The starting design was an 87-residue minibinder modelled against a NIPSNAP family protein from Chryseobacterium. Its second helix lay across a helical face of the target, while its C-terminal strand ran between two target strands, hydrogen-bonding to both backbones.

Target sequence: MYEISKENKQIFLDRFRDHALRIMKKYSFTIVSIWESEFNEKTEFVYLLEWKDENVMKTAWQGFMTDKEWKDIKMQTAKQYGNFVNEIEDRILKLTDFSPEKRLLK

Starting binder: QEVEITEEELYENSDFTAAYTNALVLISEGKGSSEKLAKSLAKEFKDDMKEETGVSEKNLTKILLRLLKEYEKNSKNMIVHLHFFNH

The two are predicted to dock like this:
């Protein structure tokens, strides 16, 4: 959960940019935005997804997490650099009716 | 005899899960029919599903049609999902 070394951060970012985004697209992920942040001396990588509903989200995530190419890439990265992701958290958000934007993607 | 398959058994094949998820999206956008999508999915994955679960293409079509029609009939509420990867 806490601090990502500079070297491990770049390896994670490169893997996400070069592989995870492409494979997520295979499973109909719609990514709104991707951010980095420093908070309480922790490095966080944050991304926001939009889903038609919970059913689409569940089947997409199950497909992505069991995808052979993605599993192989994670295994190779762990073999070469060690395991460097400590914690994954997620939240489901609902737009309020007073939000300036009613949807995030066209 | 009818082979009964759970959704969990269907989702064990990740290529099927990718195609099935796309079918849900198409239905939610009004861009596909449950009937055509169920037939197309069953035809594409008939060999894999027969080998993995024993279900025939005909029965797979019936199962998928039921699932997709039920999905089409239910309300859809867009959700937004924020993910944090901490190290």
């Amino acid at each position: 959960m806490y601090e990502i070394s500079k070297e491990n951060k770049q390896i994670f970012l490169d893997r996400f940019r070069d592989h995870a985004l492409r494979i997520m697209k295979k499973y109909s992920f719609t990514i709104v935005s991707i951010w980095e942040s420093e908070f309480n001396e922790k490095t966080e990588f944050v991304y926001l997804l939009e889903w038609k509903d919970e059913n689409v989200m569940k089947t997409a995530w199950q497909g992505f997490m069991t995808d052979k190419e993605w599993k192989d890439i994670k295994m190779q990265t762990a073999k070469q650099y060690g395991n460097f992701v400590n914690e994954i958290e997620d939240r489901i958000l609902k737009l309020t009716d007073f939000s300036p934007e009613k949807r995030l993607l066209k | 005899q009818e082979v009964e398959i759970t959704e969990e058994e269907l989702y064990e094949n990740s290529d099927f899960t990718a195609a099935y998820t796309n079918a849900l999206v198409l239905i939610s956008e009004g861009k596909g029919s449950s009937e055509k999508l169920a037939k197309s999915l069953a035809k594409e994955f008939k060999d894999d599903m027969k080998e993995e679960t024993g279900v025939s293409e005909k029965n797979l079509t019936k199962i998928l049609l039921r699932l997709l029609k039920e999905y089409e009939k239910n309300s859809k509420n867009m959700i937004v999902h924020l993910h944090f990867f901490n190290h």

Every structure and effect described here came from computational prediction, and none was measured.

The first candidate made two mutations in the binder's second helix, L24K and V25H, where both original residues rested against target Val56. The pair was predicted to be severely damaging, and no reliable binding pose emerged. Polar side chains probably made poor cover for that greasy valine.

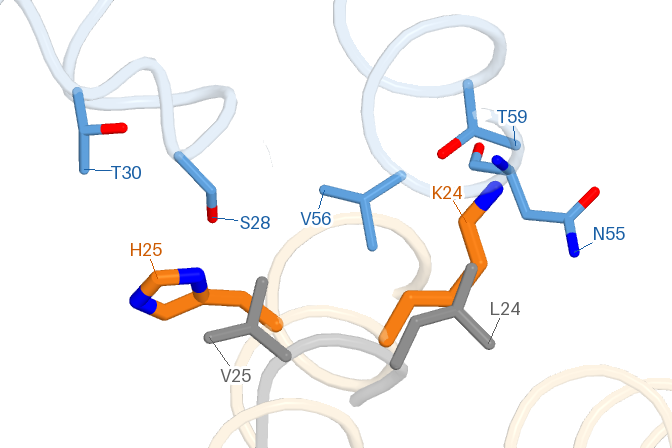
L24K and V25H are overlaid on the earlier pose near target Asn55, Val56 and Thr59, with old side chains gray, new ones orange and target residues blue. The close-ups each come from a single predicted structure, whose polar contacts are dashed; the discussion ignores those that don't recur across predictions.

Next came T21K and K76M. Binder Thr21 had hydrogen-bonded to target Thr59 and touched Ala60, while binder Lys76 lay against target Asp53. These changes were predicted to destabilize the complex greatly, leaving the binder's placement uncertain. Lysine may have been too long for the threonine's spot, and methionine removed a positive charge beside an aspartate.

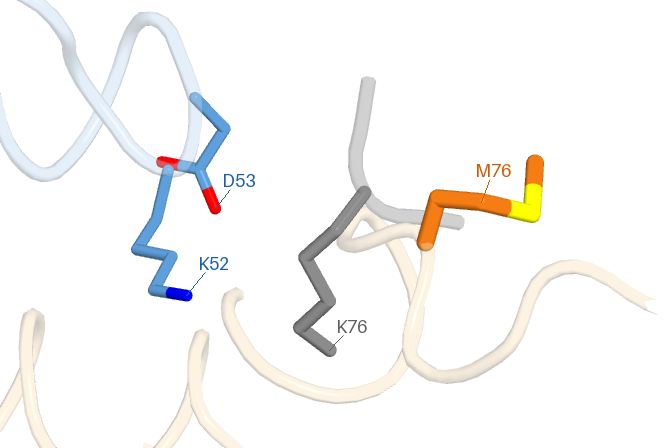
K76M is overlaid on the earlier pose beside target Lys52 and Asp53.

N77L altered a binder loop residue that only grazed target Lys52 and Asp53. Its partner, F85K, replaced a ring nestled among target Phe12, Tyr47 and Ile88. The prediction was again heavily damaging, with no dependable pose. Putting a charge into that hydrophobic pocket was the likelier problem.

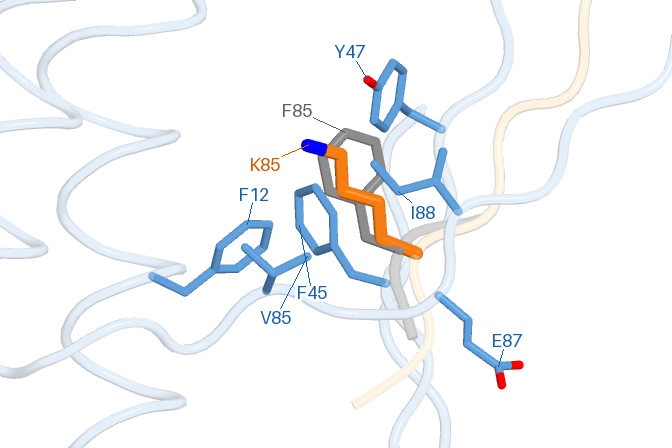
F85K is shown among target Phe12, Tyr47 and Ile88.

Another candidate joined T17K to L82I. Binder Thr17 had sat against target Thr59 and Gly63, and binder Leu82 against target Val46, Leu48 and Leu93. The complex was predicted to be much less stable and could not be modelled with confidence. A surface formed by glycine and threonine may have left little room for lysine, though isoleucine could also have contributed.

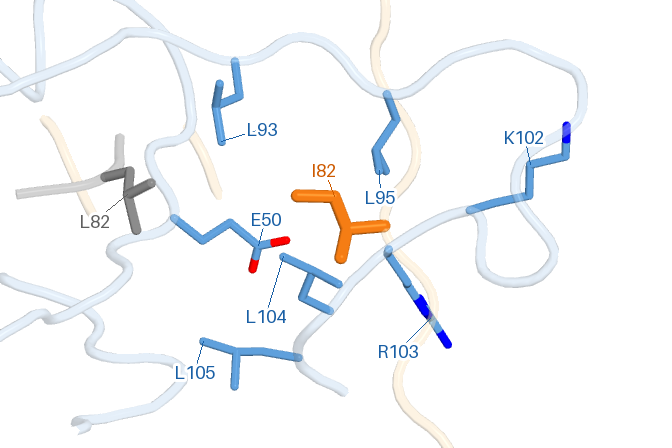
L82I is overlaid on the earlier pose, with target Glu50, Leu93 and Leu95 drawn.

M78Y, V80I and L82W arrived together. Binder Met78 had touched target Glu50, Val80 had met the target's Leu48, Leu93 and Leu104, and Leu82 had occupied the neighbouring hydrophobic patch. The trio was predicted to be tolerated, with no real gain, so the starting design stayed the current lead. Tyr78 kept the backbone bond to target Lys52, but Ile80 and Trp82 made only glancing contact. Those losses leave the neutral result unexplained.

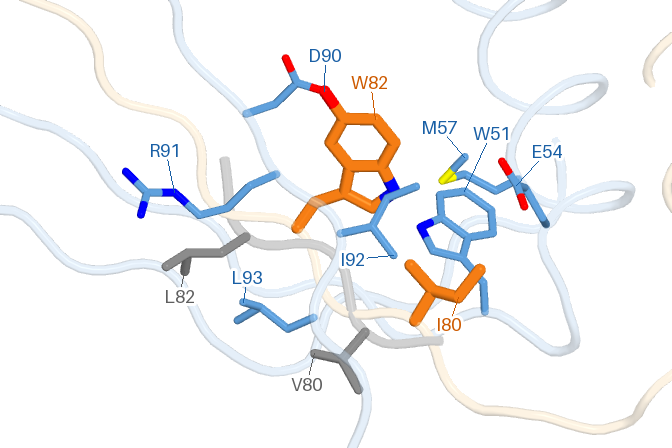
L82W and V80I are shown with target Trp51, Asp90, Arg91 and Leu93.

N22K and N77E replaced two binder asparagines at the fringe, the former brushing target Ser28 and the latter target Lys52 and Asp53. This candidate was predicted to be advantageous and became the current lead. Lys22 remained peripheral, whereas Glu77 formed a salt bridge with target Lys94. That charge pairing plausibly supplied the benefit, although neither mutation was tested alone.

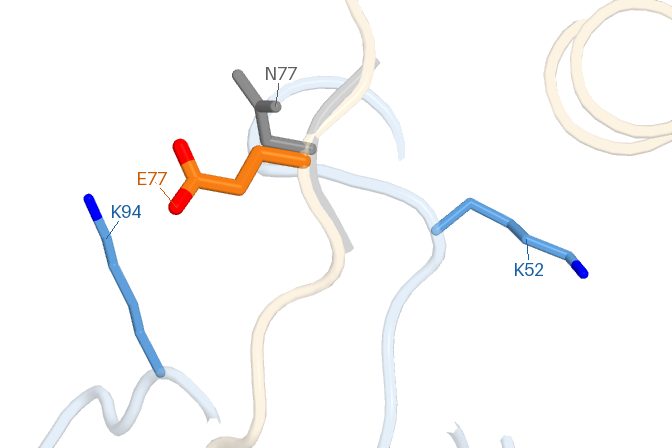
N77E is shown beside target Lys52 and Lys94.

On that background came V80Y, L82V and N86H. Binder Val80 and Leu82 shared the target's leucine-rich patch, and binder Asn86 touched target Glu44 and Glu87. Predicted to stabilize the complex, all three were carried into the current lead. Tyr80 extended its reach to target Val32 and Leu95 and hydrogen-bonded to Glu50 and the Leu104 backbone. The smaller Val82 lay against target Arg91 and Leu93, while His86 hydrogen-bonded to target Glu44 and Glu89. Broader hydrophobic coverage and new polar links probably both helped.

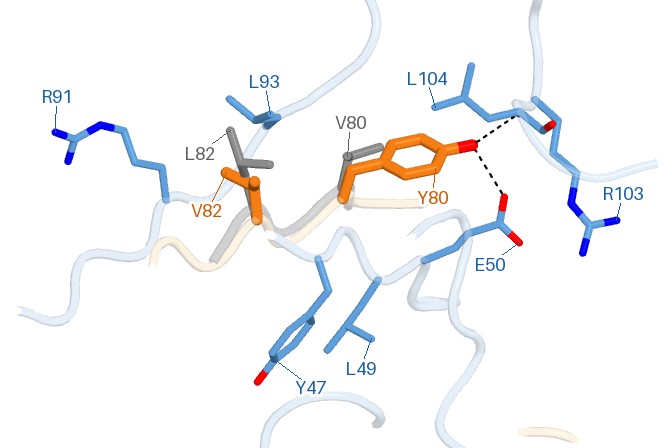
V80Y and L82V are shown with target Glu50, Arg91, Leu93 and Leu104.

A conservative set followed: I79V, V82L and F85Y. Binder Ile79 had contacted target Trp51, Met57 and Ile92, among others, Val82 target Arg91 and Leu93, and Phe85 the pocket at target Phe12. The changes were predicted to be tolerated without displacing the current lead. Val79 lost target Met57, Leu82 regained target Leu48, and Tyr85 occupied much the same pocket. Small gains and losses may have cancelled.

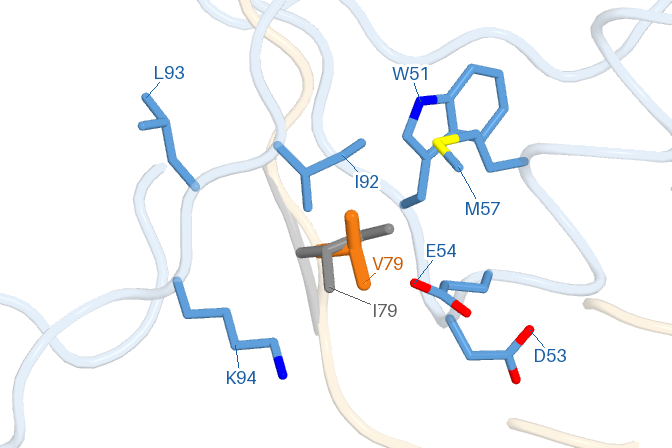
I79V is shown among target Trp51, Met57 and Ile92.

T21Y, M78Q and H83K changed the binder's hydrogen-bond partner for target Thr59, its contact with target Glu50 and Arg103, and a ring beside target Tyr47, Trp61 and Asp90. The predicted result was strong destabilization. Lys83 kept the histidine's neighbours, but Gln78 lost Arg103, and Tyr21 gave up Thr59 for the target's Ser28 backbone. Binder Tyr11 and Ser14 lost interactions too, suggesting that the bulky tyrosine had shifted the helices.

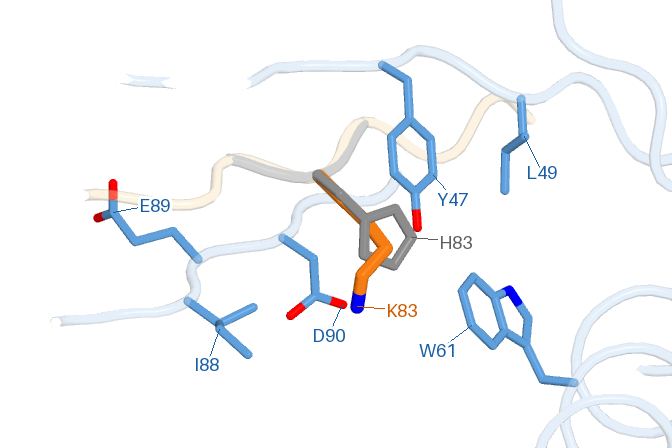
H83K is shown with target Tyr47, Trp61 and Asp90.

The next candidate combined Y71L, Y80F and V82L. Binder Tyr71 had hydrogen-bonded to target Asp53, Tyr80 to target Glu50 and Leu104, and Val82 had touched target Arg91 and Leu93. This set was predicted to be very damaging. Both tyrosines' side-chain hydrogen bonds vanished, and Phe80 also lost target Val32 and Leu48. Since Leu82 had been tolerated earlier, the tyrosine replacements were the stronger suspects.

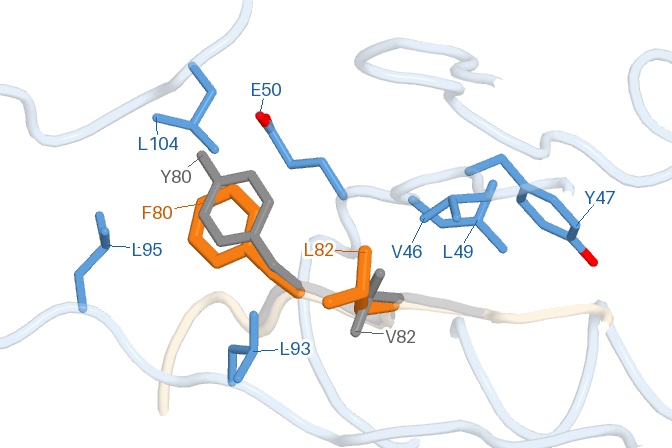
Y80F and V82L are shown with target Val46, Glu50, Leu93 and Leu104.

E29K, F84V and F85I targeted the binder's salt bridge to target Lys52, a ring against target Val46 and Glu89, and the ring in the target's Phe12 pocket. A large loss of stability was predicted. Val84 and Ile85 retained their backbone bonds and most neighbours, but Lys29 found no lasting partner. Charge reversal was a likely cause, perhaps compounded by the smaller hydrophobic side chains.

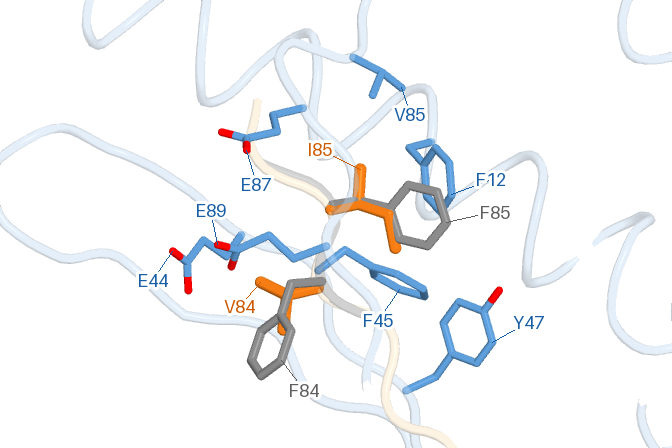
F85I and F84V are shown with target Phe12, Glu44, Tyr47 and Glu89.

V25T, E29R and H86R were then tried. Binder Val25 had touched target Lys52 and Val56, Glu29 had paired with that lysine, and His86 had sat among target glutamates. The candidate was predicted to be severely damaging. Arg86 made salt bridges to target Glu44, Glu87 and Glu89, but Thr25 left Val56, and Arg29 approached the like-charged target Arg103. The disruption along the helix apparently outweighed any gain on the strand.

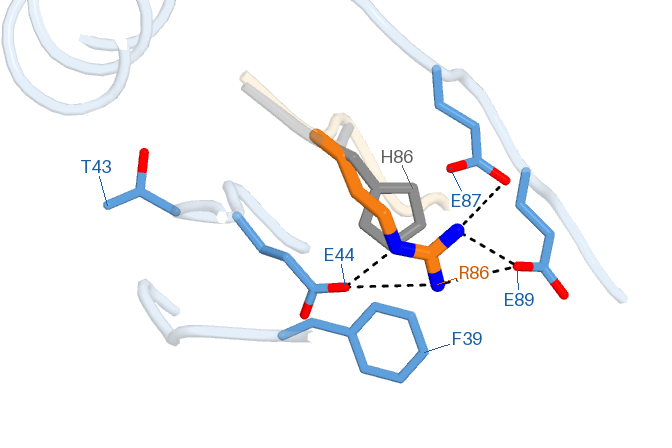
H86R is shown among target Glu44, Glu87 and Glu89.

With Y11V, S28F and E29D, the affected binder residues were Tyr11, against target Thr59 and Gln62, and Ser28 and Glu29, both at target Lys52. Together they were predicted to destabilize the complex sharply. Asp29 preserved the salt bridge and Phe28 still touched the lysine, while Val11 kept only a backbone-mediated hydrogen bond to Gln62. Losing the tyrosine's surface may have mattered, but the contacts hardly explain so large a drop.

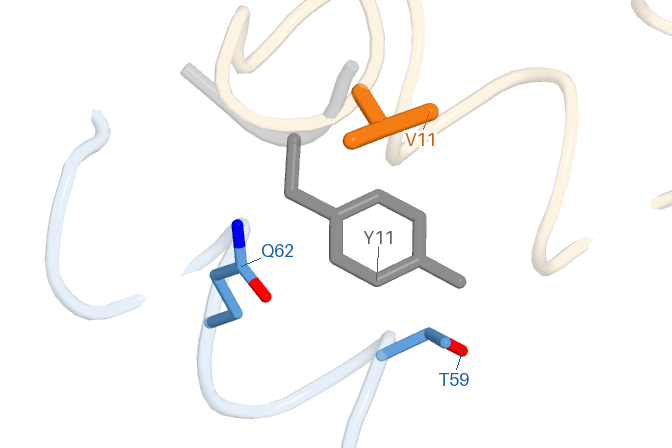
Y11V is shown beside target Thr59 and Gln62.

E77D shortened the binder's link to target Lys94, and Y80K replaced the tyrosine spanning the target's leucines and Glu50. The pair was predicted to be highly damaging. Asp77 held no stable contact, and Lys80 merely skimmed target Trp51 and Lys52. Aspartate was presumably too short, and lysine ill suited to the hydrophobic patch.

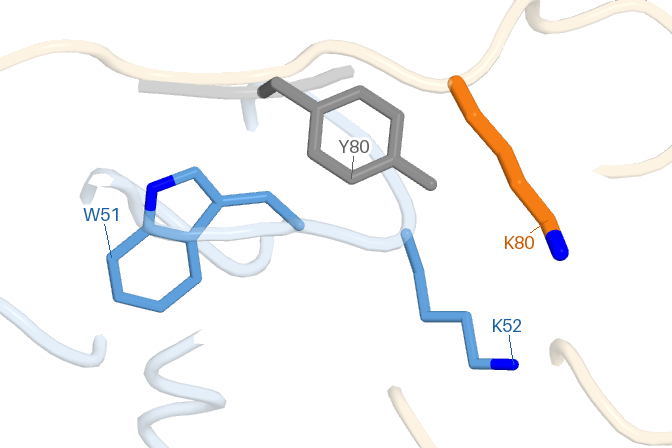
Y80K is shown near target Trp51 and Lys52, with the old binder overlaid on the new pose.

A18D, K22E and F84L altered binder Ala18, tucked against target Lys26 and Tyr27, the peripheral Lys22, and Phe84, over target Val46 and Glu89. They were predicted to destabilize the complex drastically, and no trustworthy pose was found. Forcing a charge into the alanine's close contact was one plausible cause.

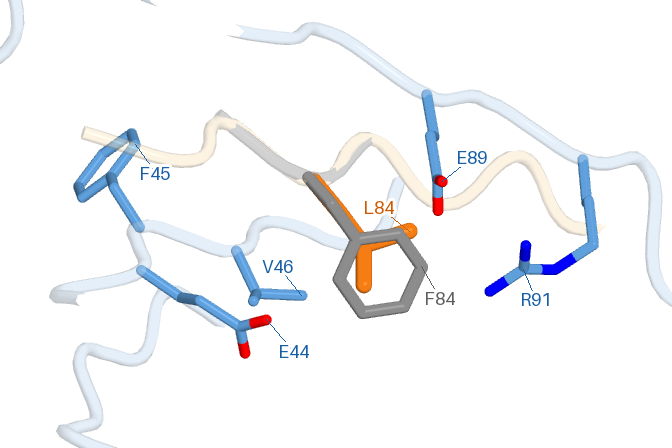
F84L is shown with target Val46, Glu89 and Arg91.

Y80I revisited the binder tyrosine on the leucine patch, alongside H87V at the terminal histidine, which touched target Asn8, Lys9, Phe12, Thr43 and Glu44. The prediction was damaging, though more moderately so. Ile80 lost the side-chain hydrogen bonds along with target Val32, Leu48 and Leu95, and Val87 lost target Lys9 and Glu44. Both replacements probably covered too little surface.

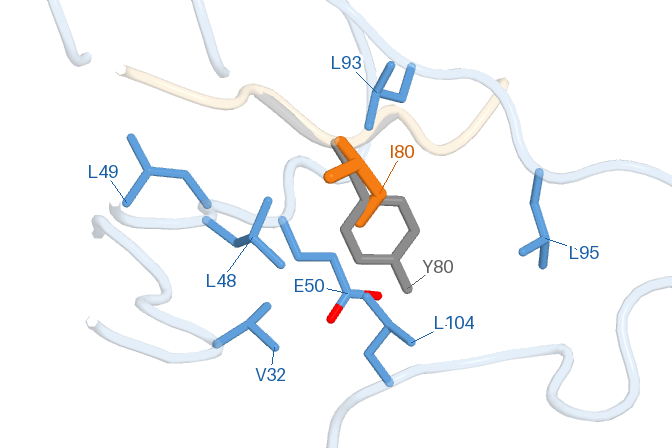
Y80I is shown among target Val32, Leu48, Glu50 and Leu104.

The best design overall carried N22K, N77E, V80Y, L82V and N86H. It was predicted to form a far more stable complex than the starting binder, with a confidently modelled interface.

Final binder: QEVEITEEELYENSDFTAAYTKALVLISEGKGSSEKLAKSLAKEFKDDMKEETGVSEKNLTKILLRLLKEYEKNSKEMIYHVHFFHH

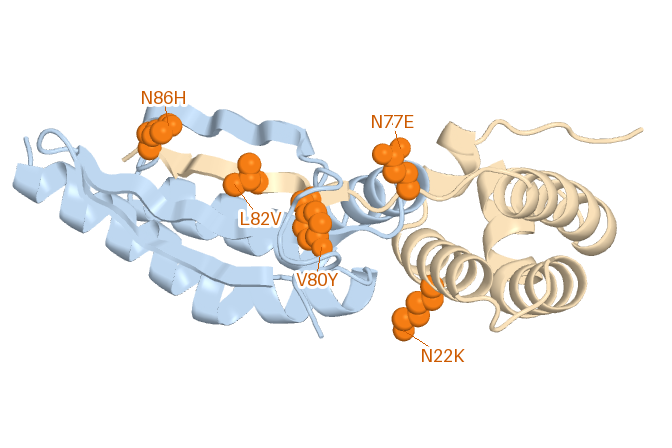
The final complex is shown with the target pale blue, the binder pale orange and the side chains that differ from the start as orange spheres.

For this target, the predictions favored a binder strand, positions 79 to 86, bonded to the target backbone on both sides. Tyrosine suited position 80, offering a ring for the target's leucines and a hydroxyl for Glu50. Positions 79 and 82 accepted modest aliphatic side chains, and 85 an aromatic ring facing target Phe12. The best model also had histidines at 83, 86 and 87, phenylalanine at 84, and glutamate at 77 to reach target Lys94.

On the binder's helices, the predictions favored small residues at 17, 18 and 21, hydrophobic ones at 24 and 25 over target Val56, glutamate at 29 for target Lys52, and tyrosines at 11 and 71. They argued against charges in snug or greasy sites, a positive residue at 29, and stripping away hydrogen-bonding tyrosines. Because mutations always came in groups, each single-position preference remains an inference.